# Fitting a Minibinder to an Arm DNA-Binding Domain

Picture an arginine on a loop, with a binder's leucine resting against it, one aspartate holding its backbone and another meeting its charge. That arginine was the landmark of a basic site on our target, an Arm DNA-binding domain-containing protein from Bacteroidales.

Here was the target: MRYCSFRIAFVTLQYESNTDFTIAKYTPYIKPRYVTREGTTVLYVRYNYNRTKRTLISTGYSIKPEHWDSKKRWIKRACPNYDEIDACLIRITSKLGEILTYAKINGISPTVDFVLLELKKIENMNYVLIG

And here was the 70-residue starting minibinder: QPPPPDAQIPQKMWERFYRIAVGGFRAGMSPDTIKRRAVRAARRNLGYAEVYLDEIDDTVEEVKKDLEAQ

Modelled complex:
Amino acid sequence: MRYCSFRIAFVTLQYESNTDFTIAKYTPYIKPRYVTREGTTVLYVRYNYNRTKRTLISTGYSIKPEHWDSKKRWIKRACPNYDEIDACLIRITSKLGEILTYAKINGISPTVDFVLLELKKIENMNYVLIG
Amino acid sequence: QPPPPDAQIPQKMWERFYRIAVGGFRAGMSPDTIKRRAVRAARRNLGYAEVYLDEIDDTVEEVKKDLEAQ
């Protein structure tokens, strides 16, 4: 068996490895059990590479837990500054989707460090434009 | 003073929370007992646990669902 057995073993290992990162997930997230004196909590987007490699990305906004829709995992229309915060959540989740698609196309494992580095590149461009 | 937005639980603590949950459910512990054990581990190793309570809850619930699906 010339190339077949070696190729088969390599393909099997690669598929098992790639399966884990193809289910990487992100979602808006709050900590209703960690609330400030003002009754607000930080609004995040949580990125999960797997069950034990995770990170929270702060949006820079804080909301009251009553303005959180736990079924939709999004802010409610009643949330103060809804339009601004909704746009922020859309921007971050869209950028994460682009990063994950880029990683998939290029065979890159979308580790937490990789994703944070890619997001930081965008932030640095915004910093330069603002600054 | 709340932790910075990018404060992260060390990788080994995420693994410990996971192991506490799996071992606890297999031993027949309630979710509440399992959560208390994870909180205690966080306090011993990180110095406080309150900022991580929601993450601990999520981990316990995810493990419960995974084990029930078997």

All structures were computed, and their effects on binding were predicted rather than measured.

The landmark was target Arg33. The binder's third helix presented acidic side chains to it and to target Lys31, Arg46, Arg51 and Arg54, while the first helix lay against target Thr52. Each design made one binder substitution in the incumbent, meaning the best design so far.

## 1. Tryptophan 14 to asparagine

Changing tryptophan 14 to asparagine was predicted to stabilize the complex, and this design became the incumbent. From the first helix, tryptophan had leaned on target Thr52 and Arg54. Asparagine still touched Thr52 and hydrogen-bonded to its backbone and to Arg54. Elsewhere, binder Glu55 settled against target Tyr29, and binder Thr59 gained a hydrogen bond to Arg54. A compact amide apparently suited this polar spot better than a bulky ring.

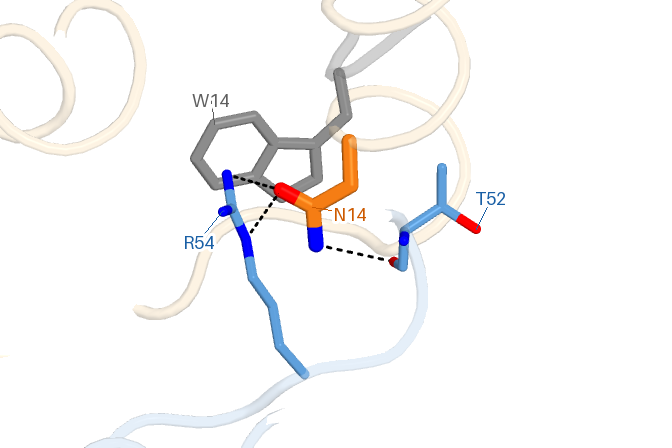
Tryptophan 14 (old side chain, gray) to asparagine (new, orange), with target Thr52 and Arg54 in blue. Each close-up shows one of several predicted models, with close polar atoms joined by dashes; only those that persist from model to model count as bonds in the text.

## 2. Aspartate 6 to threonine

With aspartate 6 to threonine, the design scored level with the incumbent, which stayed. This loop aspartate had only grazed target Tyr44, and threonine found no lasting partner, so there was probably little to lose.

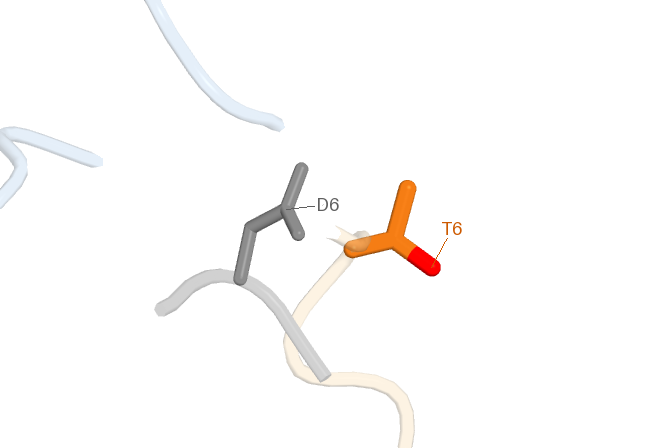
Aspartate 6 to threonine, with the old binder overlaid on the new pose and no target residue near enough to draw.

## 3. Aspartate 58 to tryptophan

The modelled interface deteriorated sharply with aspartate 58 to tryptophan. From the third helix, aspartate had hydrogen-bonded to target Tyr29 and formed a salt bridge with target Arg46. The variant could not be placed reliably, plausibly because a large neutral ring could reproduce neither the charge nor the fit of a short acid.

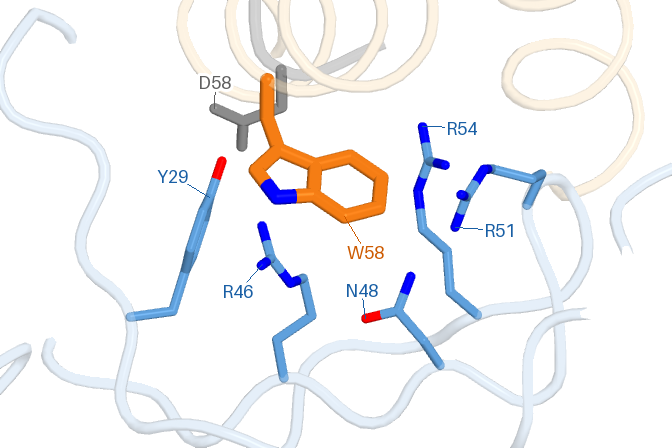
Aspartate 58 to tryptophan, among target Tyr29, Arg46, Asn48, Arg51 and Arg54.

## 4. Glutamate 55 to histidine

The design carrying glutamate 55 to histidine was predicted to bind more weakly. This third-helix glutamate had touched target Tyr29 and paired with target Lys31, whereas histidine rested against target Arg54. Hydrogen bonds from binder Val51's backbone to Lys31 and from binder Thr59 to Arg54 also disappeared. A mostly neutral ring was presumably a poor partner for the lysine.

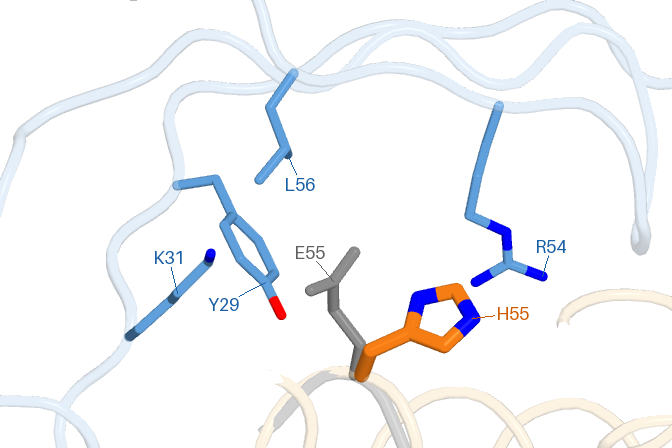
Glutamate 55 to histidine, with target Tyr29, Lys31, Arg54 and Leu56.

## 5. Leucine 53 to arginine

Leucine 53 to arginine was expected neither to help nor to hurt, and was not kept. Both side chains lay against target Arg33 from the third helix, although arginine brought like charges together. Binder Glu55 gained contact with target Leu56, while binder Glu15 lost the salt bridge it had made with target Lys53 in the incumbent. These changes may have been minor, or may have offset one another.

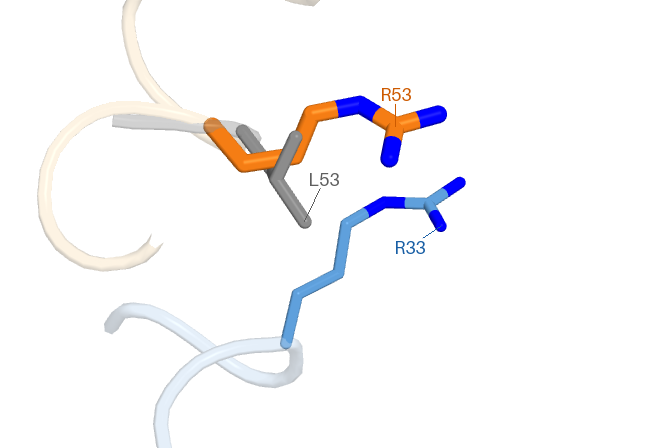
Leucine 53 to arginine, beside target Arg33.

## 6. Aspartate 57 to proline

Next came aspartate 57 to proline, which was predicted to destabilize the complex severely. Aspartate had formed a salt bridge with our landmark, target Arg33, and with proline no dependable arrangement emerged. Proline removed the charge and, lacking a backbone amide hydrogen, may also have disrupted the third helix. This design could not separate those explanations.

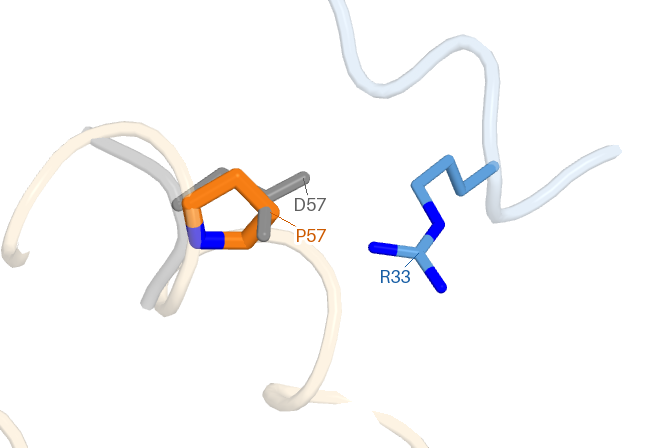
Aspartate 57 to proline near target Arg33, with the variant overlaid on the earlier pose.

## 7. Glutamate 62 to methionine

The modelled interface fared about the same after glutamate 62 to methionine, so the incumbent stood. Methionine preserved this third-helix position's contact with target Arg51 but gave up salt bridges to target Arg46 and Arg54. Those charge pairs seemingly contributed little on balance, as can happen when water competes for charged groups.

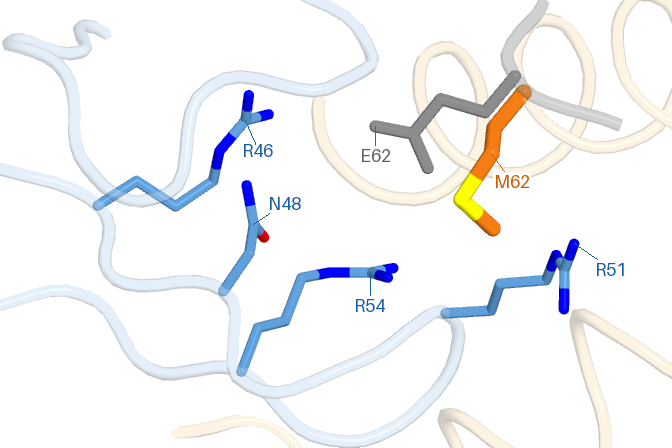
Glutamate 62 to methionine, with target Arg46, Asn48, Arg51 and Arg54.

## 8. Arginine 16 to isoleucine

Arginine 16 to isoleucine left predicted binding essentially unchanged and was set aside. Neither side chain consistently reached the target from this position on the first helix, which probably explained the tolerance.

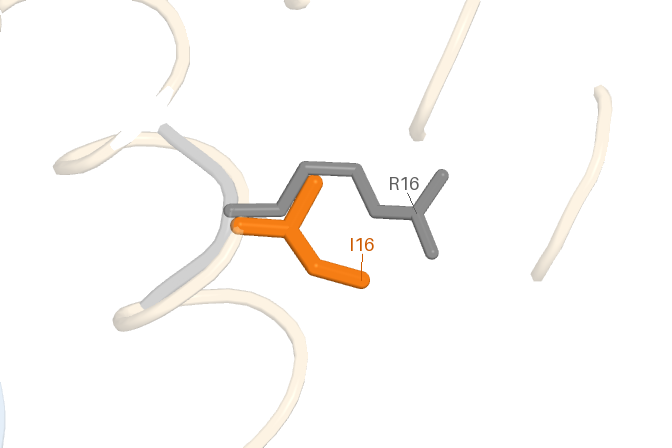
Arginine 16 to isoleucine, with no target residue within drawing distance.

## 9. Glutamate 62 to aspartate

Shortening glutamate 62 to aspartate gave a design that scored alongside the incumbent without replacing it. The shorter acid paired with target Arg51 instead of Arg46 and Arg54, and binder Glu55 lost touch with target Tyr29. Together with the methionine result, this suggested that position 62 needed no particular salt bridge.

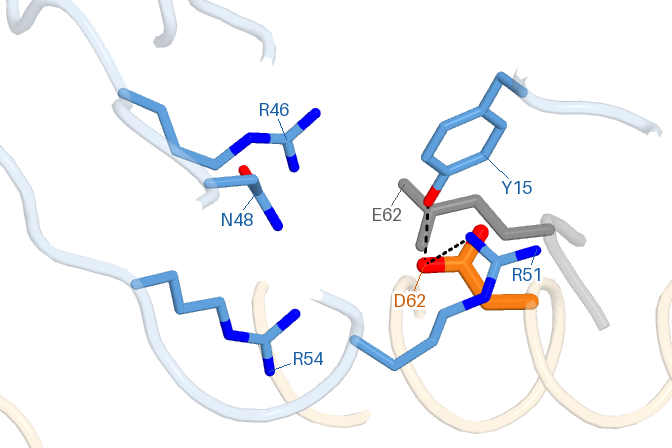
Glutamate 62 to aspartate, among target Tyr15, Arg46, Asn48, Arg51 and Arg54.

## 10. Glutamine 11 to valine

Glutamine 11 to valine scored below the incumbent. Glutamine had reached from the first helix to hydrogen-bond with the backbone of target Arg54, while valine merely brushed target Lys53. The likely problem was that a short, nonpolar side chain had nothing to offer the target's polar backbone.

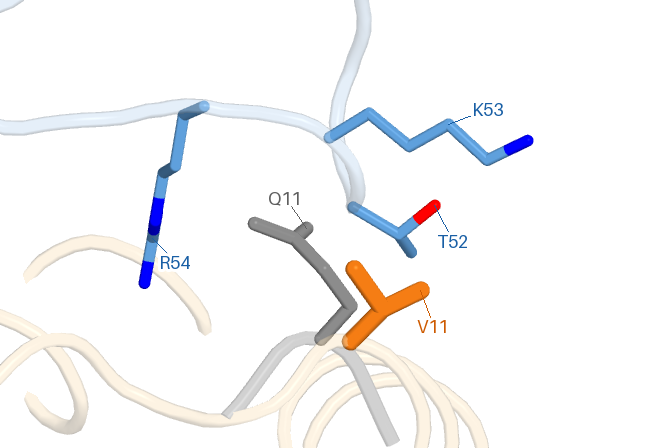
Glutamine 11 to valine, beside target Thr52, Lys53 and Arg54.

## 11. Glutamate 15 to threonine

One helical turn along, glutamate 15 to threonine was expected to hurt badly. Glutamate had lain against target Thr52 and formed a salt bridge with target Lys53, but the variant's position on the target was uncertain. Design 5 had lost that bridge without penalty, so glutamate's reach, overall charge or greater comfort in a helix may have mattered more.

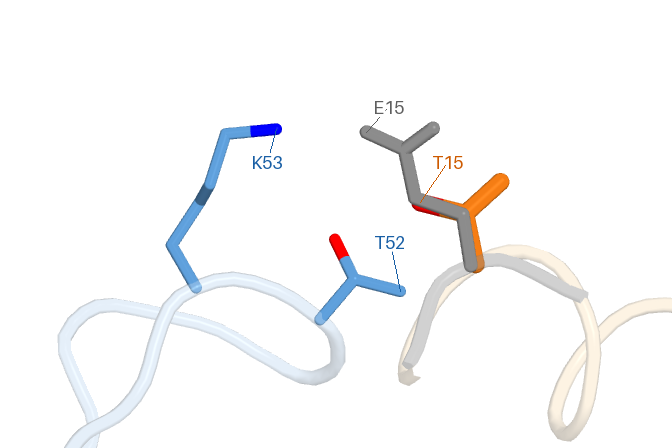
Glutamate 15 to threonine near target Thr52 and Lys53, with the variant superimposed on the earlier pose.

## 12. Tyrosine 18 to phenylalanine

With tyrosine 18 to phenylalanine, the design was predicted to bind about as tightly as before, and tyrosine stayed. Either ring on the first helix sat against target Arg51 and Thr52, suggesting that the hydroxyl was dispensable.

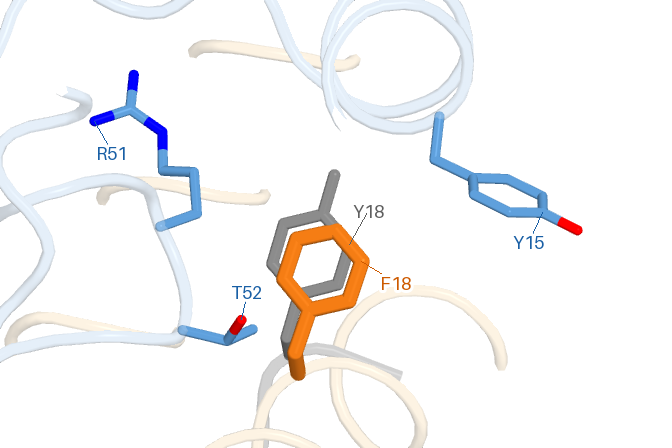
Tyrosine 18 to phenylalanine, with target Tyr15, Arg51 and Thr52.

## 13. Arginine 26 to methionine

Arginine 26 to methionine made no appreciable difference to predicted stability and was not adopted. This first-helix arginine had lacked a regular partner on the target. Methionine reached target Ile8, but that hydrophobic contact, outside the main site, apparently added little.

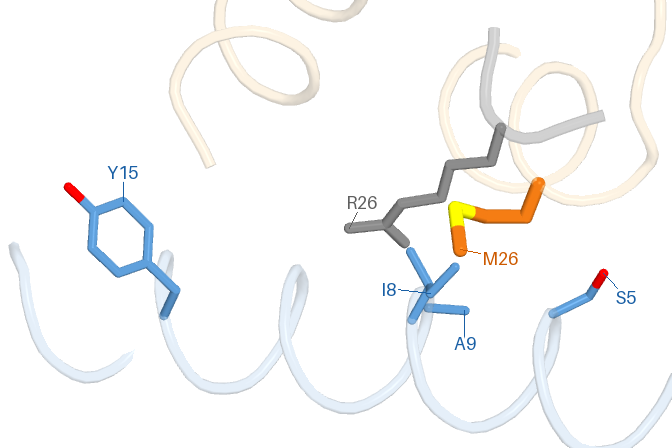
Arginine 26 to methionine, near target Ser5, Ile8, Ala9 and Tyr15.

## 14. Glutamate 15 to arginine

The charge reversal of glutamate 15 to arginine scored far below the incumbent. Where glutamate had met target Thr52 and Lys53, arginine yielded no trustworthy bound structure. Repulsion from Lys53 was plausible, but neutral threonine had also fared very poorly, so the common cause was more likely the loss of a well-fitting acid beside a basic loop.

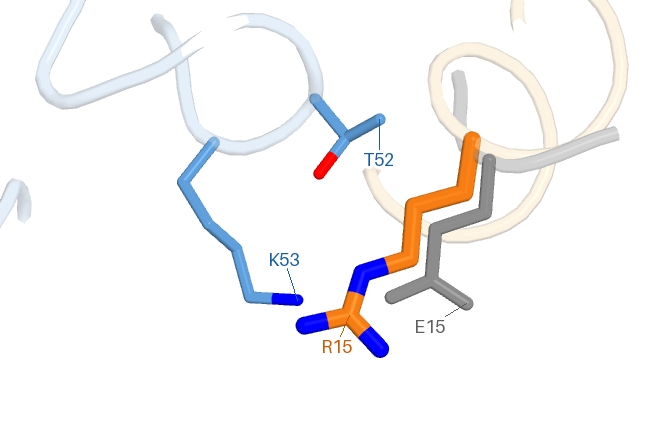
Glutamate 15 to arginine near target Thr52 and Lys53, with the variant placed on the earlier pose.

## 15. Aspartate 58 to glutamate

After lengthening aspartate 58 to glutamate, the design was predicted to bind much more weakly. Yet glutamate kept the hydrogen bond to target Tyr29 and the salt bridge to target Arg46, and also pressed against that tyrosine. The contacts did not explain the loss. Since tryptophan had also been very costly, one inference was that this position tolerated little extra size.

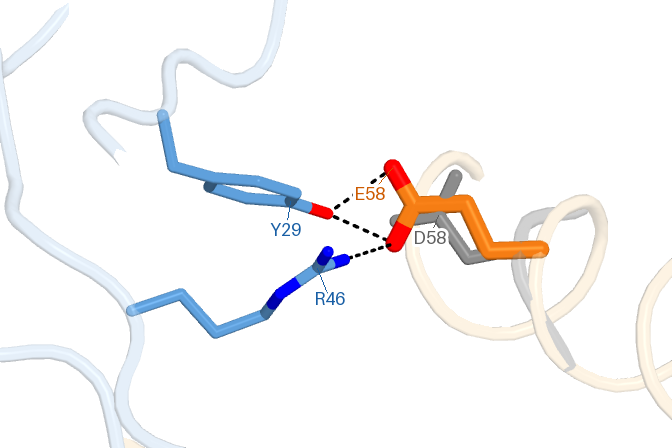
Aspartate 58 to glutamate, with target Tyr29 and Arg46.

## 16. Threonine 59 to tyrosine

The modelled interface improved with threonine 59 to tyrosine, making this the new incumbent. Like threonine, tyrosine hydrogen-bonded from the third helix to target Arg54, but it also lay against that arginine. Aromatic rings often pair well with arginine, which may explain the gain. Meanwhile, binder Gln11 shifted its hydrogen bond from the backbone of target Arg54 to that of Thr52, binder Glu15 lost its bridge to target Lys53, and binder Glu62 drew away from target Arg51.

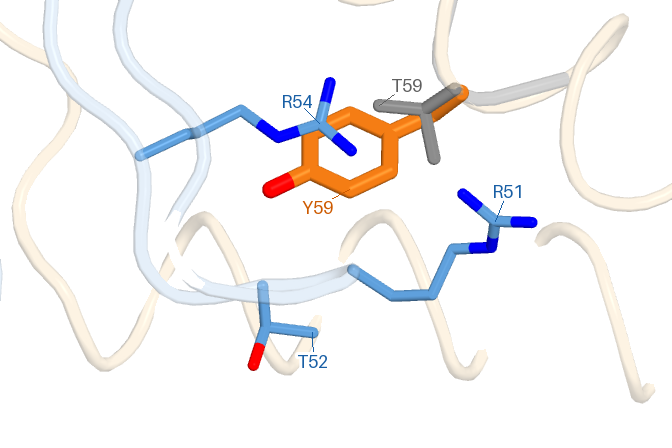
Threonine 59 to tyrosine near target Arg51, Thr52 and Arg54, with the old binder overlaid on the new pose.

## What this target wanted from a binder

The best design carried tryptophan 14 to asparagine and threonine 59 to tyrosine. It scored far above the start, and its interface was predicted with confidence.

Here was its sequence: QPPPPDAQIPQKMNERFYRIAVGGFRAGMSPDTIKRRAVRAARRNLGYAEVYLDEIDDYVEEVKKDLEAQ

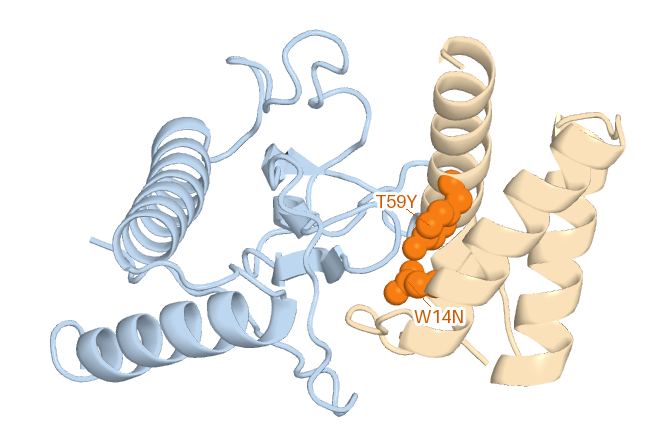
The whole final complex, with the target pale blue, the binder pale orange and the substituted side chains as orange spheres.

So what should you take away? The predictions favored an acidic third helix against this basic site: binder Glu55 facing target Lys31, binder Asp57 facing target Arg33, and binder Asp58 meeting target Tyr29 and Arg46. Position 58 preferred aspartate even over glutamate, while the evidence at 57 came only from proline. Binder Asp54 and Asp66 also met the target, at Arg33 and Arg51 respectively, but were never varied. Beside these acids, the predictions favored tyrosine at 59 against target Arg54.

On the first helix, they favored amides at 11 and 14 that could hydrogen-bond to the target's backbone, along with glutamate at 15, and accepted either ring tried at 18. Binder positions 6, 16, 26, 53 and 62 tolerated their substitutions without benefit.

The things to avoid, by these predictions, were extra size at 58, proline at 57, a short nonpolar residue at 11, and loss of the acid at 15 or 55. Contacts alone were an incomplete guide: position 62 gave up its salt bridges at no evident cost, while glutamate at 58 kept its partners and still scored far below the incumbent.